Side-chain changes in a minibinder against a Streptomyces DksA C4-type domain-containing protein

The target was a DksA C4-type domain-containing protein from Streptomyces, or possibly one domain of it. Its binding site combined one face of a helix, neighbouring strands and loops rich in proline and histidine.

Target sequence: MSDLPPAERLAKLHTLEEWLAWQLESTRRKIRDLEQQQKRQAQQYVVEPPIHIHHPEGATVHRAGCTTIRRSVRHMSARDARIALEKDPRMFHACEDCAPGRSLGLTAG

Starting binder, a helical design of 75 residues: SEVRRAFDNRFRVLERMARTGSYGKKEKKEVRRAIRELKRAIKRGLKDPGVSDEDKQFFRLMEMALDFYEEAYLN

A model of the two together, with the target as the first chain:
Amino acid sequence: MSDLPPAERLAKLHTLEEWLAWQLESTRRKIRDLEQQQKRQAQQYVVEPPIHIHHPEGATVHRAGCTTIRRSVRHMSARDARIALEKDPRMFHACEDCAPGRSLGLTAG
Amino acid sequence: SEVRRAFDNRFRVLERMARTGSYGKKEKKEVRRAIRELKRAIKRGLKDPGVSDEDKQFFRLMEMALDFYEEAYLN
């Protein structure tokens, strides 16, 4: 019904504008939170280079935060860690202490 | 695939080096050559449209592991 005075129609539009701005900000906050969660998930695993003296089985995959890491690591997503451990265990193996295969769902095999 | 065959053919050199833990000058040359040949095969595999996206990602992970071997054993 558009027979309201123009001042009243303008006031209602401003109220709607404020509500939409609040909804937009709430949505942006949810997006930032999900993007941070995706970033954390992309870095849930690390790969440690082989210790060339004592580890003939290739690079070691750990969960991030594993306390047995001794050398500089590179970050891996869960997908990349799964691919590394499934495709050729001669090149990549799972740390026995933090058991990343278990958190990836690979221990069924 | 060409990458899997190249890897299998060269893996024995890398495995021997890892088991001994120390290398002479001759053994280091063999490892460098094996890694170089594997990296060439990986690059060809990454360009091959018949290779799945998952296998291409594994080839990229293999290349990363070969960089680790170079750093650990040759430097």

The binder's third helix made most of the starting interface. Its F58 and L61 lay against target I83, A84 and F92, while its F68, Y69 and Y73 reached target P49, P50 and H52, respectively. The binder's first helix met the target loop around R90.

All structures and effects on binding described here were a model's predictions, plausible but never measured. Each mutant was made from, and compared with, the best design up to that point, called the working design.

Mutant 1. The mutations were Q to E at position 57 and F to E at position 58, and predicted binding went down. Binder Q57 had hydrogen-bonded to target D80, and F58 had rested against target I83, A84, K87, D88 and F92. The mutant could not be placed reliably. Two new carboxylates probably suited this partly hydrophobic, partly acidic surface poorly, though their effects could not be separated.

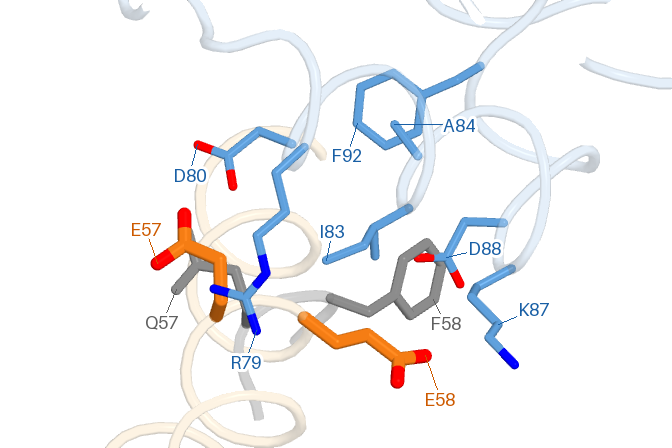
Q to E at position 57 and F to E at position 58, with old side chains gray, new ones orange, and target residues, including D80, I83 and F92, blue. In every panel, a dashed line is a polar contact in that particular model; a bond that most other predictions lack is treated as absent in the text.

Mutant 2. With Y to V at position 69, the binder seemed in the model to bind far less strongly than the working design. The tyrosine had lain against target P50, and no dependable pose emerged without it. Aromatic rings pack well against proline, and a short valine may have been unable to reach.

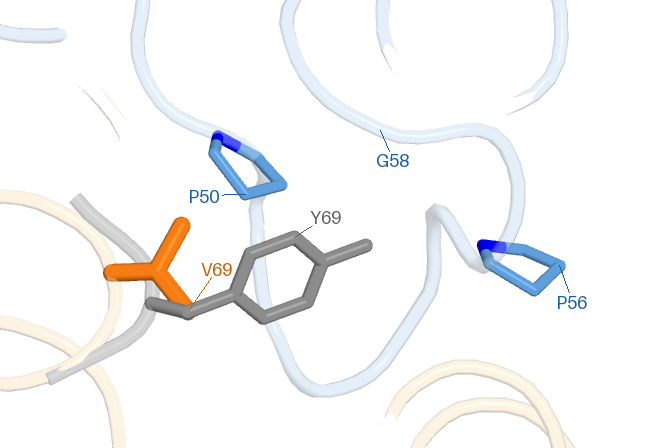
Y to V at position 69, overlaid on the earlier pose, near target P50, P56 and G58.

Mutant 3. When R was changed to E at position 4, binding was predicted to be poorer. This first-helix arginine had no consistent target partner, and the mutant's placement was uncertain, so the contacts did not explain the loss.

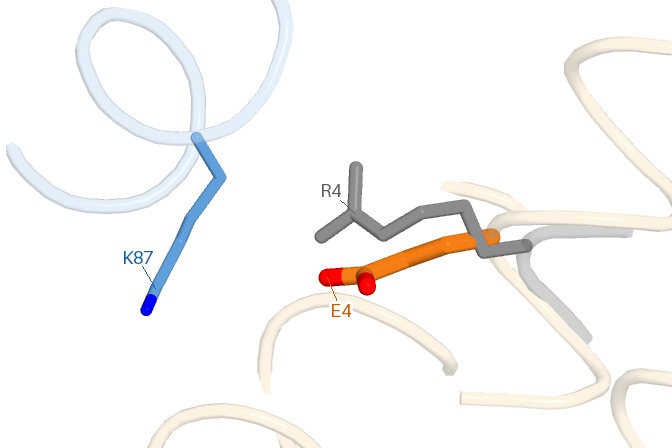
R to E at position 4, shown with target K87.

Mutant 4. With D to N at position 55 and F to Y at position 68 present, the binder's hold was expected to loosen. Binder D55 had formed a salt bridge with target K87, and F68 had touched target P49 and R74. The mutant had no trustworthy pose. The lost charge, the added hydroxyl or both could have been responsible.

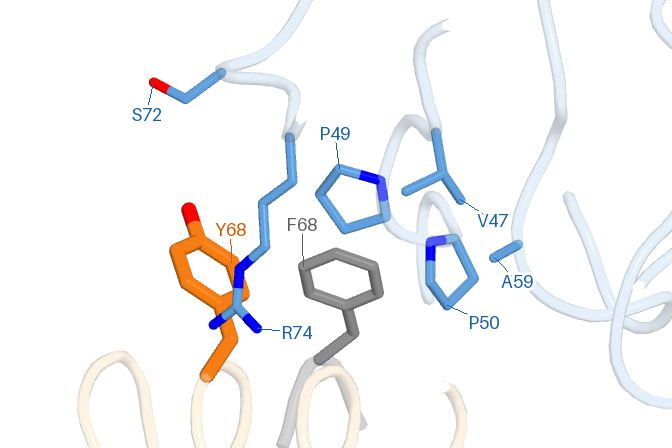
F to Y at position 68, overlaid on the earlier pose, near target V47, P49 and R74.

Mutant 5. Judged against the working design, A to L at position 18 conferred greatly diminished predicted binding. The alanine, in the first helix, had made no lasting target contact, and the mutant could not be positioned with confidence. The contacts offered no explanation.

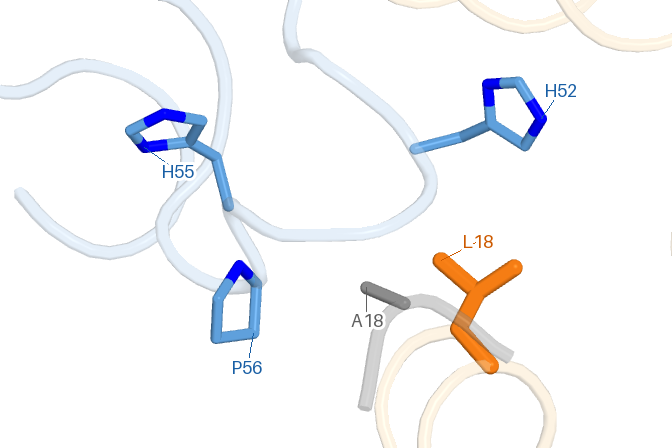
A to L at position 18, overlaid on the earlier pose, near target H52, H55 and P56.

Mutant 6. The mutation evaluated was F to M at position 68, and the result was a far tighter predicted binder. Where phenylalanine had touched only target P49 and R74, methionine also reached V47, E48 and V73. Its flexible chain presumably followed these strands and adjoining loops better than a rigid ring could. This became the working design.

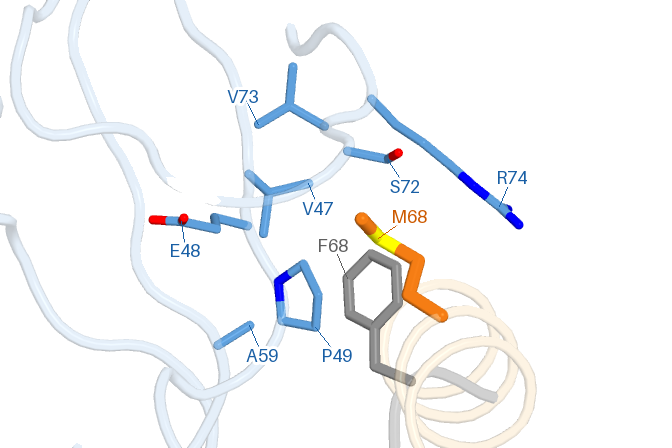
F to M at position 68, among target V47, E48, P49, V73 and R74.

Mutant 7. For D to E at position 67, the direction of predicted binding was upward. Aspartate had only grazed target R74, whereas glutamate, one carbon longer, formed a salt bridge with it. Binder L14 and M17 gained contacts with target H54 and I53, respectively, and binder Y73 stopped packing against target R71. The longer reach may have helped, as may glutamate's greater preference for helices. The mutation was carried forward.

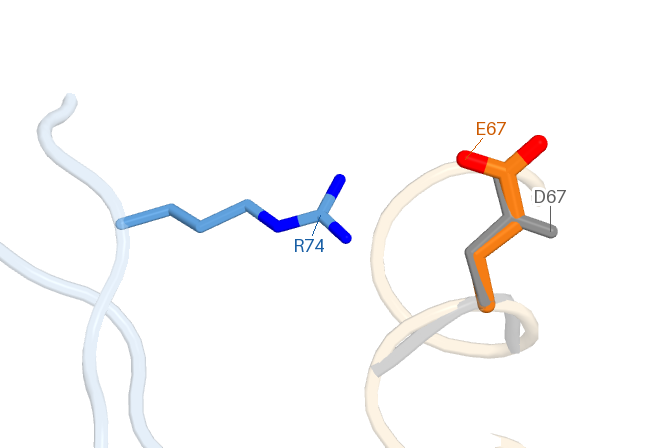
D to E at position 67, beside target R74.

Mutant 8. The mutant with E to M at position 71 and L to G at position 74 appeared in the prediction to bind less strongly. Binder E71's salt bridge to target R74 gave way to a glancing contact, and G74 lost the leucine's faint touch on target I53. Binder M17 moved from target I53 to H54, and binder A18 and Y23 lost contacts on that loop. Either the missing charge or a helix loosened by glycine could have accounted for this.

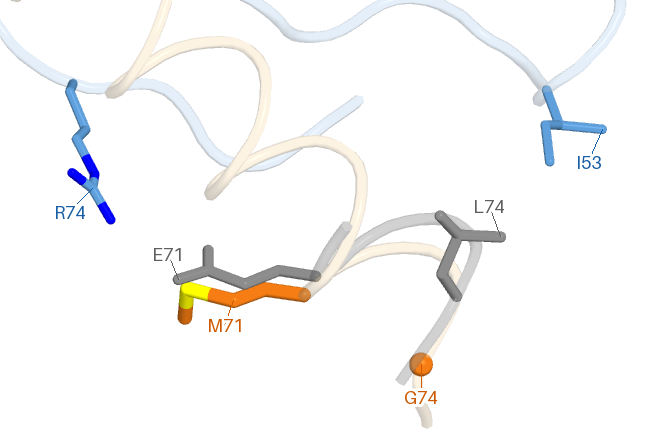
E to M at position 71 and L to G at position 74, with target I53 and R74.

Mutant 9. When F to M at position 58 and Y to L at position 73 were made, computed binding was much poorer. Of target I83, A84, K87 and F92, binder M58 retained only K87. Binder Y73 had hydrogen-bonded to target R71 and the backbone of P50 through H52, while L73 merely brushed target I53. Both ends of the helix lost contacts, so neither mutation could be blamed alone.

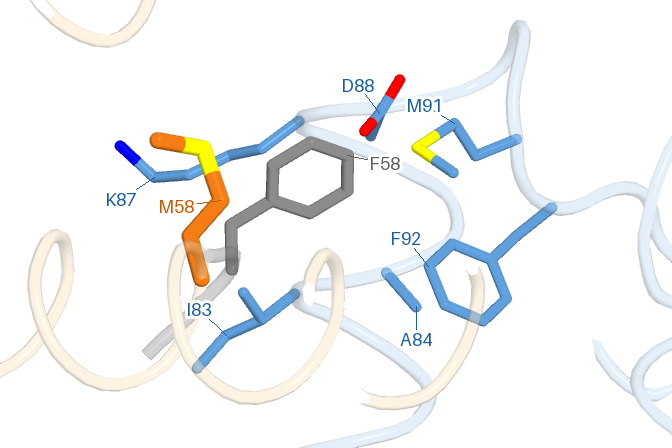
F to M at position 58, with target I83, A84, K87 and F92.

Mutant 10. Given Y to R at position 23 and F to L at position 58, the modelled hold loosened. Y23, in a binder loop, had touched target I53 and hydrogen-bonded to H54, but arginine found no regular partner. Binder L58 met target I83, K87 and D88 but missed A84 and F92. Leucine preserved the hydrophobic character but perhaps not the shape, although the loop mutation could also have mattered.

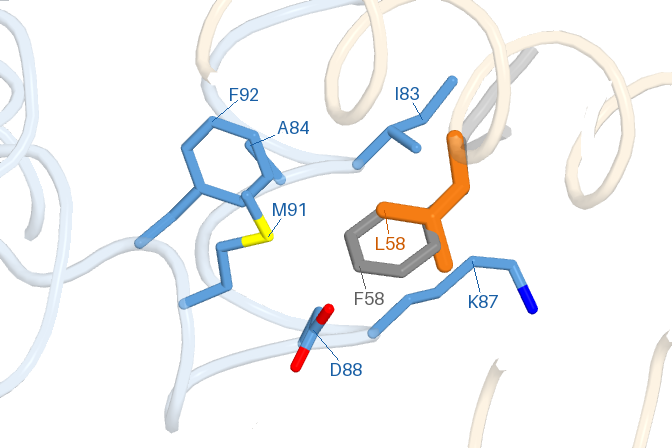
F to L at position 58, with target I83, A84, K87, D88 and F92.

Mutant 11. Relative to the working design, Y to H at position 23 with L to Y at position 66 conferred weaker predicted binding. Binder H23 hydrogen-bonded to target H52, leaving I53 and H54, while binder Y66 kept target M91 and added P50. Binder L14, M17 and K28 also lost their packing on target I53 or H54, and these losses may have outweighed the new contacts.

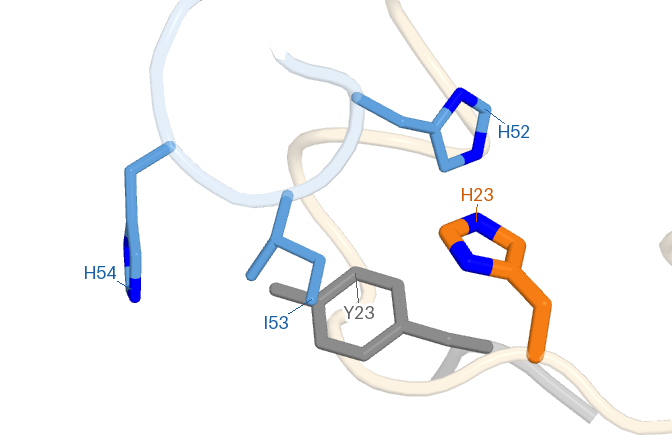
Y to H at position 23, beside target H52, I53 and H54.

Mutant 12. Under evaluation was A to K at position 72, which gave about as tight a predicted binder as the working design. Alanine had touched target P49, whereas lysine lay against target R71. The salt bridge from binder E67 to target R74 disappeared without evident net cost. The mutation was not kept.

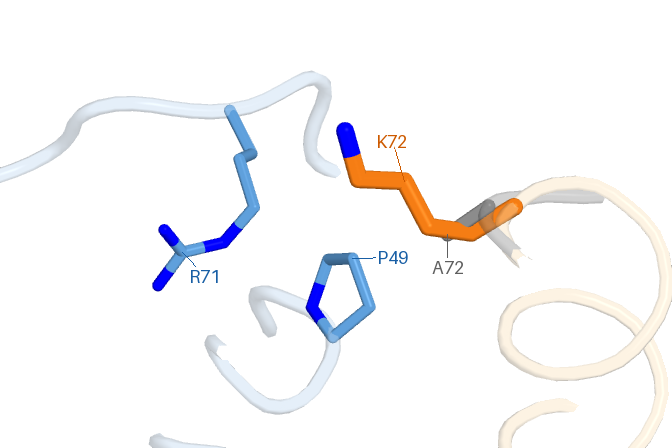
A to K at position 72, with target P49 and R71.

Mutant 13. For E to Y at position 67 with Y to Q at position 73, predicted binding moved sharply downward. Binder Y67 had nothing to replace the salt bridge to target R74. The binder also shifted, leaving Q73 faintly touching target Q23 and K30 instead of the loop from P50 to I53. Losing the ring may have unseated this end of the helix, but that mutation was not tested alone.

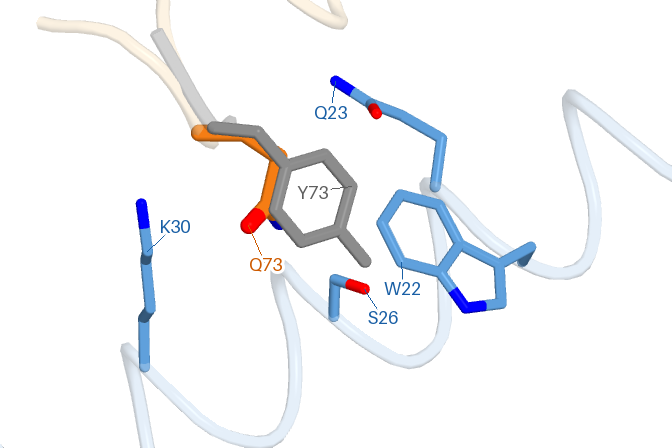
Y to Q at position 73, with the old binder overlaid on the new pose, near target W22, Q23, S26 and K30.

Mutant 14. The mutant carrying F to K at position 7 and Y to F at position 73 seemed, as modelled, to bind more strongly. Like the phenylalanine before it, binder K7 touched target D88 and M91, and it added a salt bridge to D88, though close to the positive R90. Binder R4 lost both its own bridge to target D88 and its proximity to R90. Binder F73 packed along target P50 through I53 without the tyrosine's hydrogen bonds, suggesting that those were dispensable. The credit could not be divided, and both mutations entered the working design.

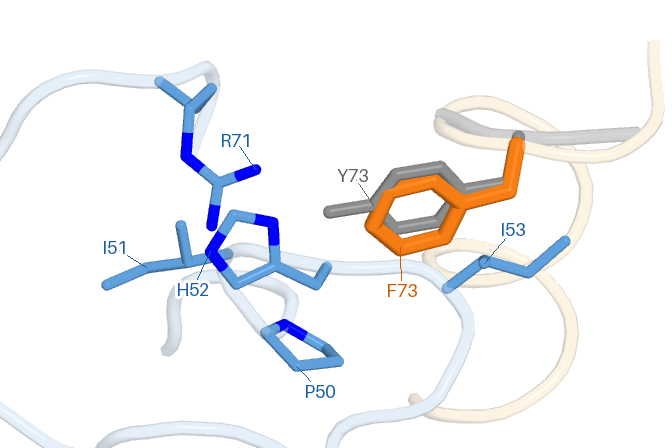
Y to F at position 73, with target P50, I51, H52, I53 and R71.

Mutant 15. When A to L at position 18 was made in this working design, predicted binding was comparable. Both side chains touched target H54, and extra packing from binder Q57 to target D80 and binder M64 to target V47 brought no clear benefit. Alanine stayed. The same mutation had been very costly in mutant 5, so its effect apparently depended on the rest of the binder.

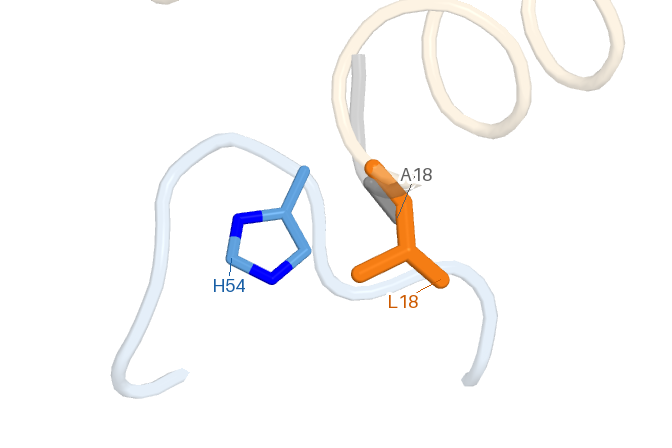
A to L at position 18, beside target H54.

Mutant 16. With F to D at position 58 and F to L at position 73 in place, the hold was predicted to loosen greatly. Binder D58 lost target A84, M91 and F92 and put a negative charge near target D88. Binder L73 kept only I53 of the target loop. Charge repulsion and reduced packing at both positions were plausible causes.

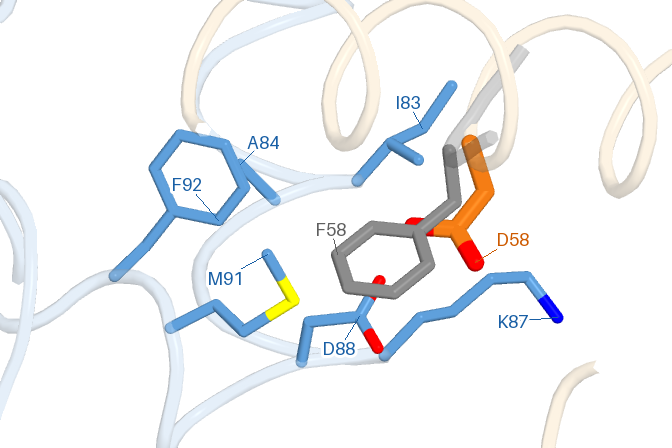
F to D at position 58, with target I83, K87, D88, M91 and F92.

Mutant 17. Judged against the working design, E to M at position 67 conferred essentially no change in computed binding. The salt bridge to target R74 vanished, and methionine made no persistent contact. The gain in mutant 7 may therefore have owed more to helix preference, which glutamate and methionine share, than to the bridge. Glutamate was retained.

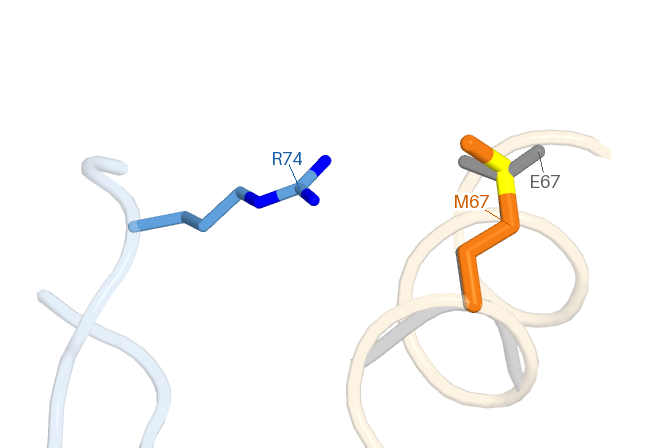
E to M at position 67, beside target R74.

Mutant 18. The mutation examined was L to F at position 61, and it produced a far looser predicted binder. Leucine had nestled among target M76, D80, I83, A84 and F92, whereas phenylalanine yielded no reliable pose. The ring was probably too bulky for that space.

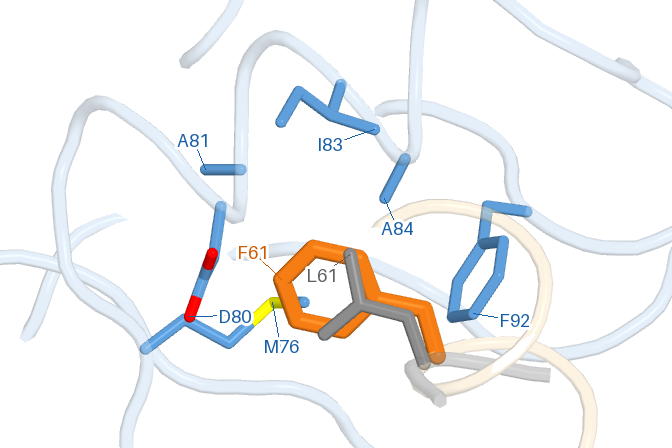
L to F at position 61, overlaid on the earlier pose, among target M76, D80, I83, A84 and F92.

Mutant 19. For K to I at position 28 with F to H at position 73, predicted binding stayed about level. In the binder's second helix, I28 only skimmed target I53, against which lysine had packed. Binder H73 kept target H52 and I53 and hydrogen-bonded to the backbone of P50, suggesting that a polar ring could also serve. The backbone of binder A72 gained a hydrogen bond to target R71, while binder E67 lost its bridge to target R74. Neither mutation was kept.

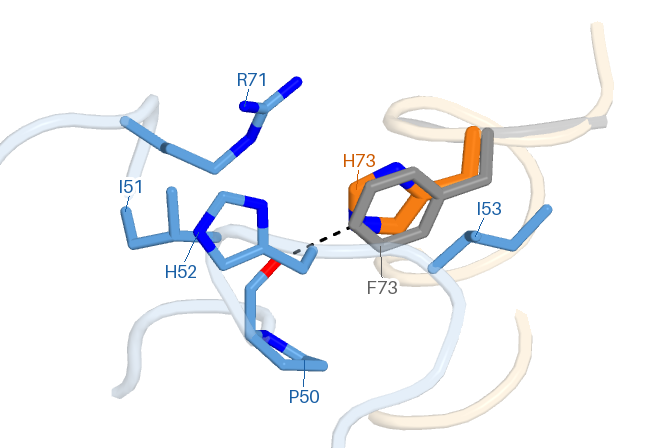
F to H at position 73, with target P50, I51, H52, I53 and R71.

The best design overall was mutant 14, which carried F to K at position 7, D to E at position 67, F to M at position 68 and Y to F at position 73. Its predicted binding was far better than that of the start, and its interface was modelled with confidence.

Final sequence: SEVRRAKDNRFRVLERMARTGSYGKKEKKEVRRAIRELKRAIKRGLKDPGVSDEDKQFFRLMEMALEMYEEAFLN

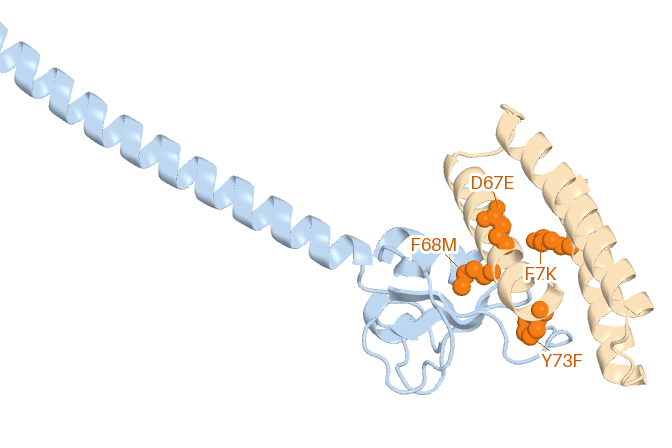
The final complex, with the target pale blue, the binder pale orange and side chains that differ from the start as orange spheres.

The predictions favored a binder whose third helix carried well-fitted hydrophobic side chains at three places. F58 and L61 covered the patch around target I83, A84 and F92. A flexible M68, the clearest single gain, lay across target V47 through P49, V73 and R74. Rings at 69 and 73 met the target loop from P50 to I53, with tyrosine at 69 and phenylalanine, tyrosine or apparently histidine at 73. The evidence for 58 and 73 came only from paired mutations.

Around this core, the predictions favored keeping binder Y23 against target I53 and H54, and acidic binder residues at 55 and 71 facing target K87 and R74. Binder K7 opposite target D88 was also part of the best design, though none of these was tested alone. Position 67 did better with glutamate than aspartate, but did not seem to need its salt bridge. The predictions argued against an acid at 58, a larger ring in place of L61, a short side chain at 69, and nonaromatic replacements at 58 or 73.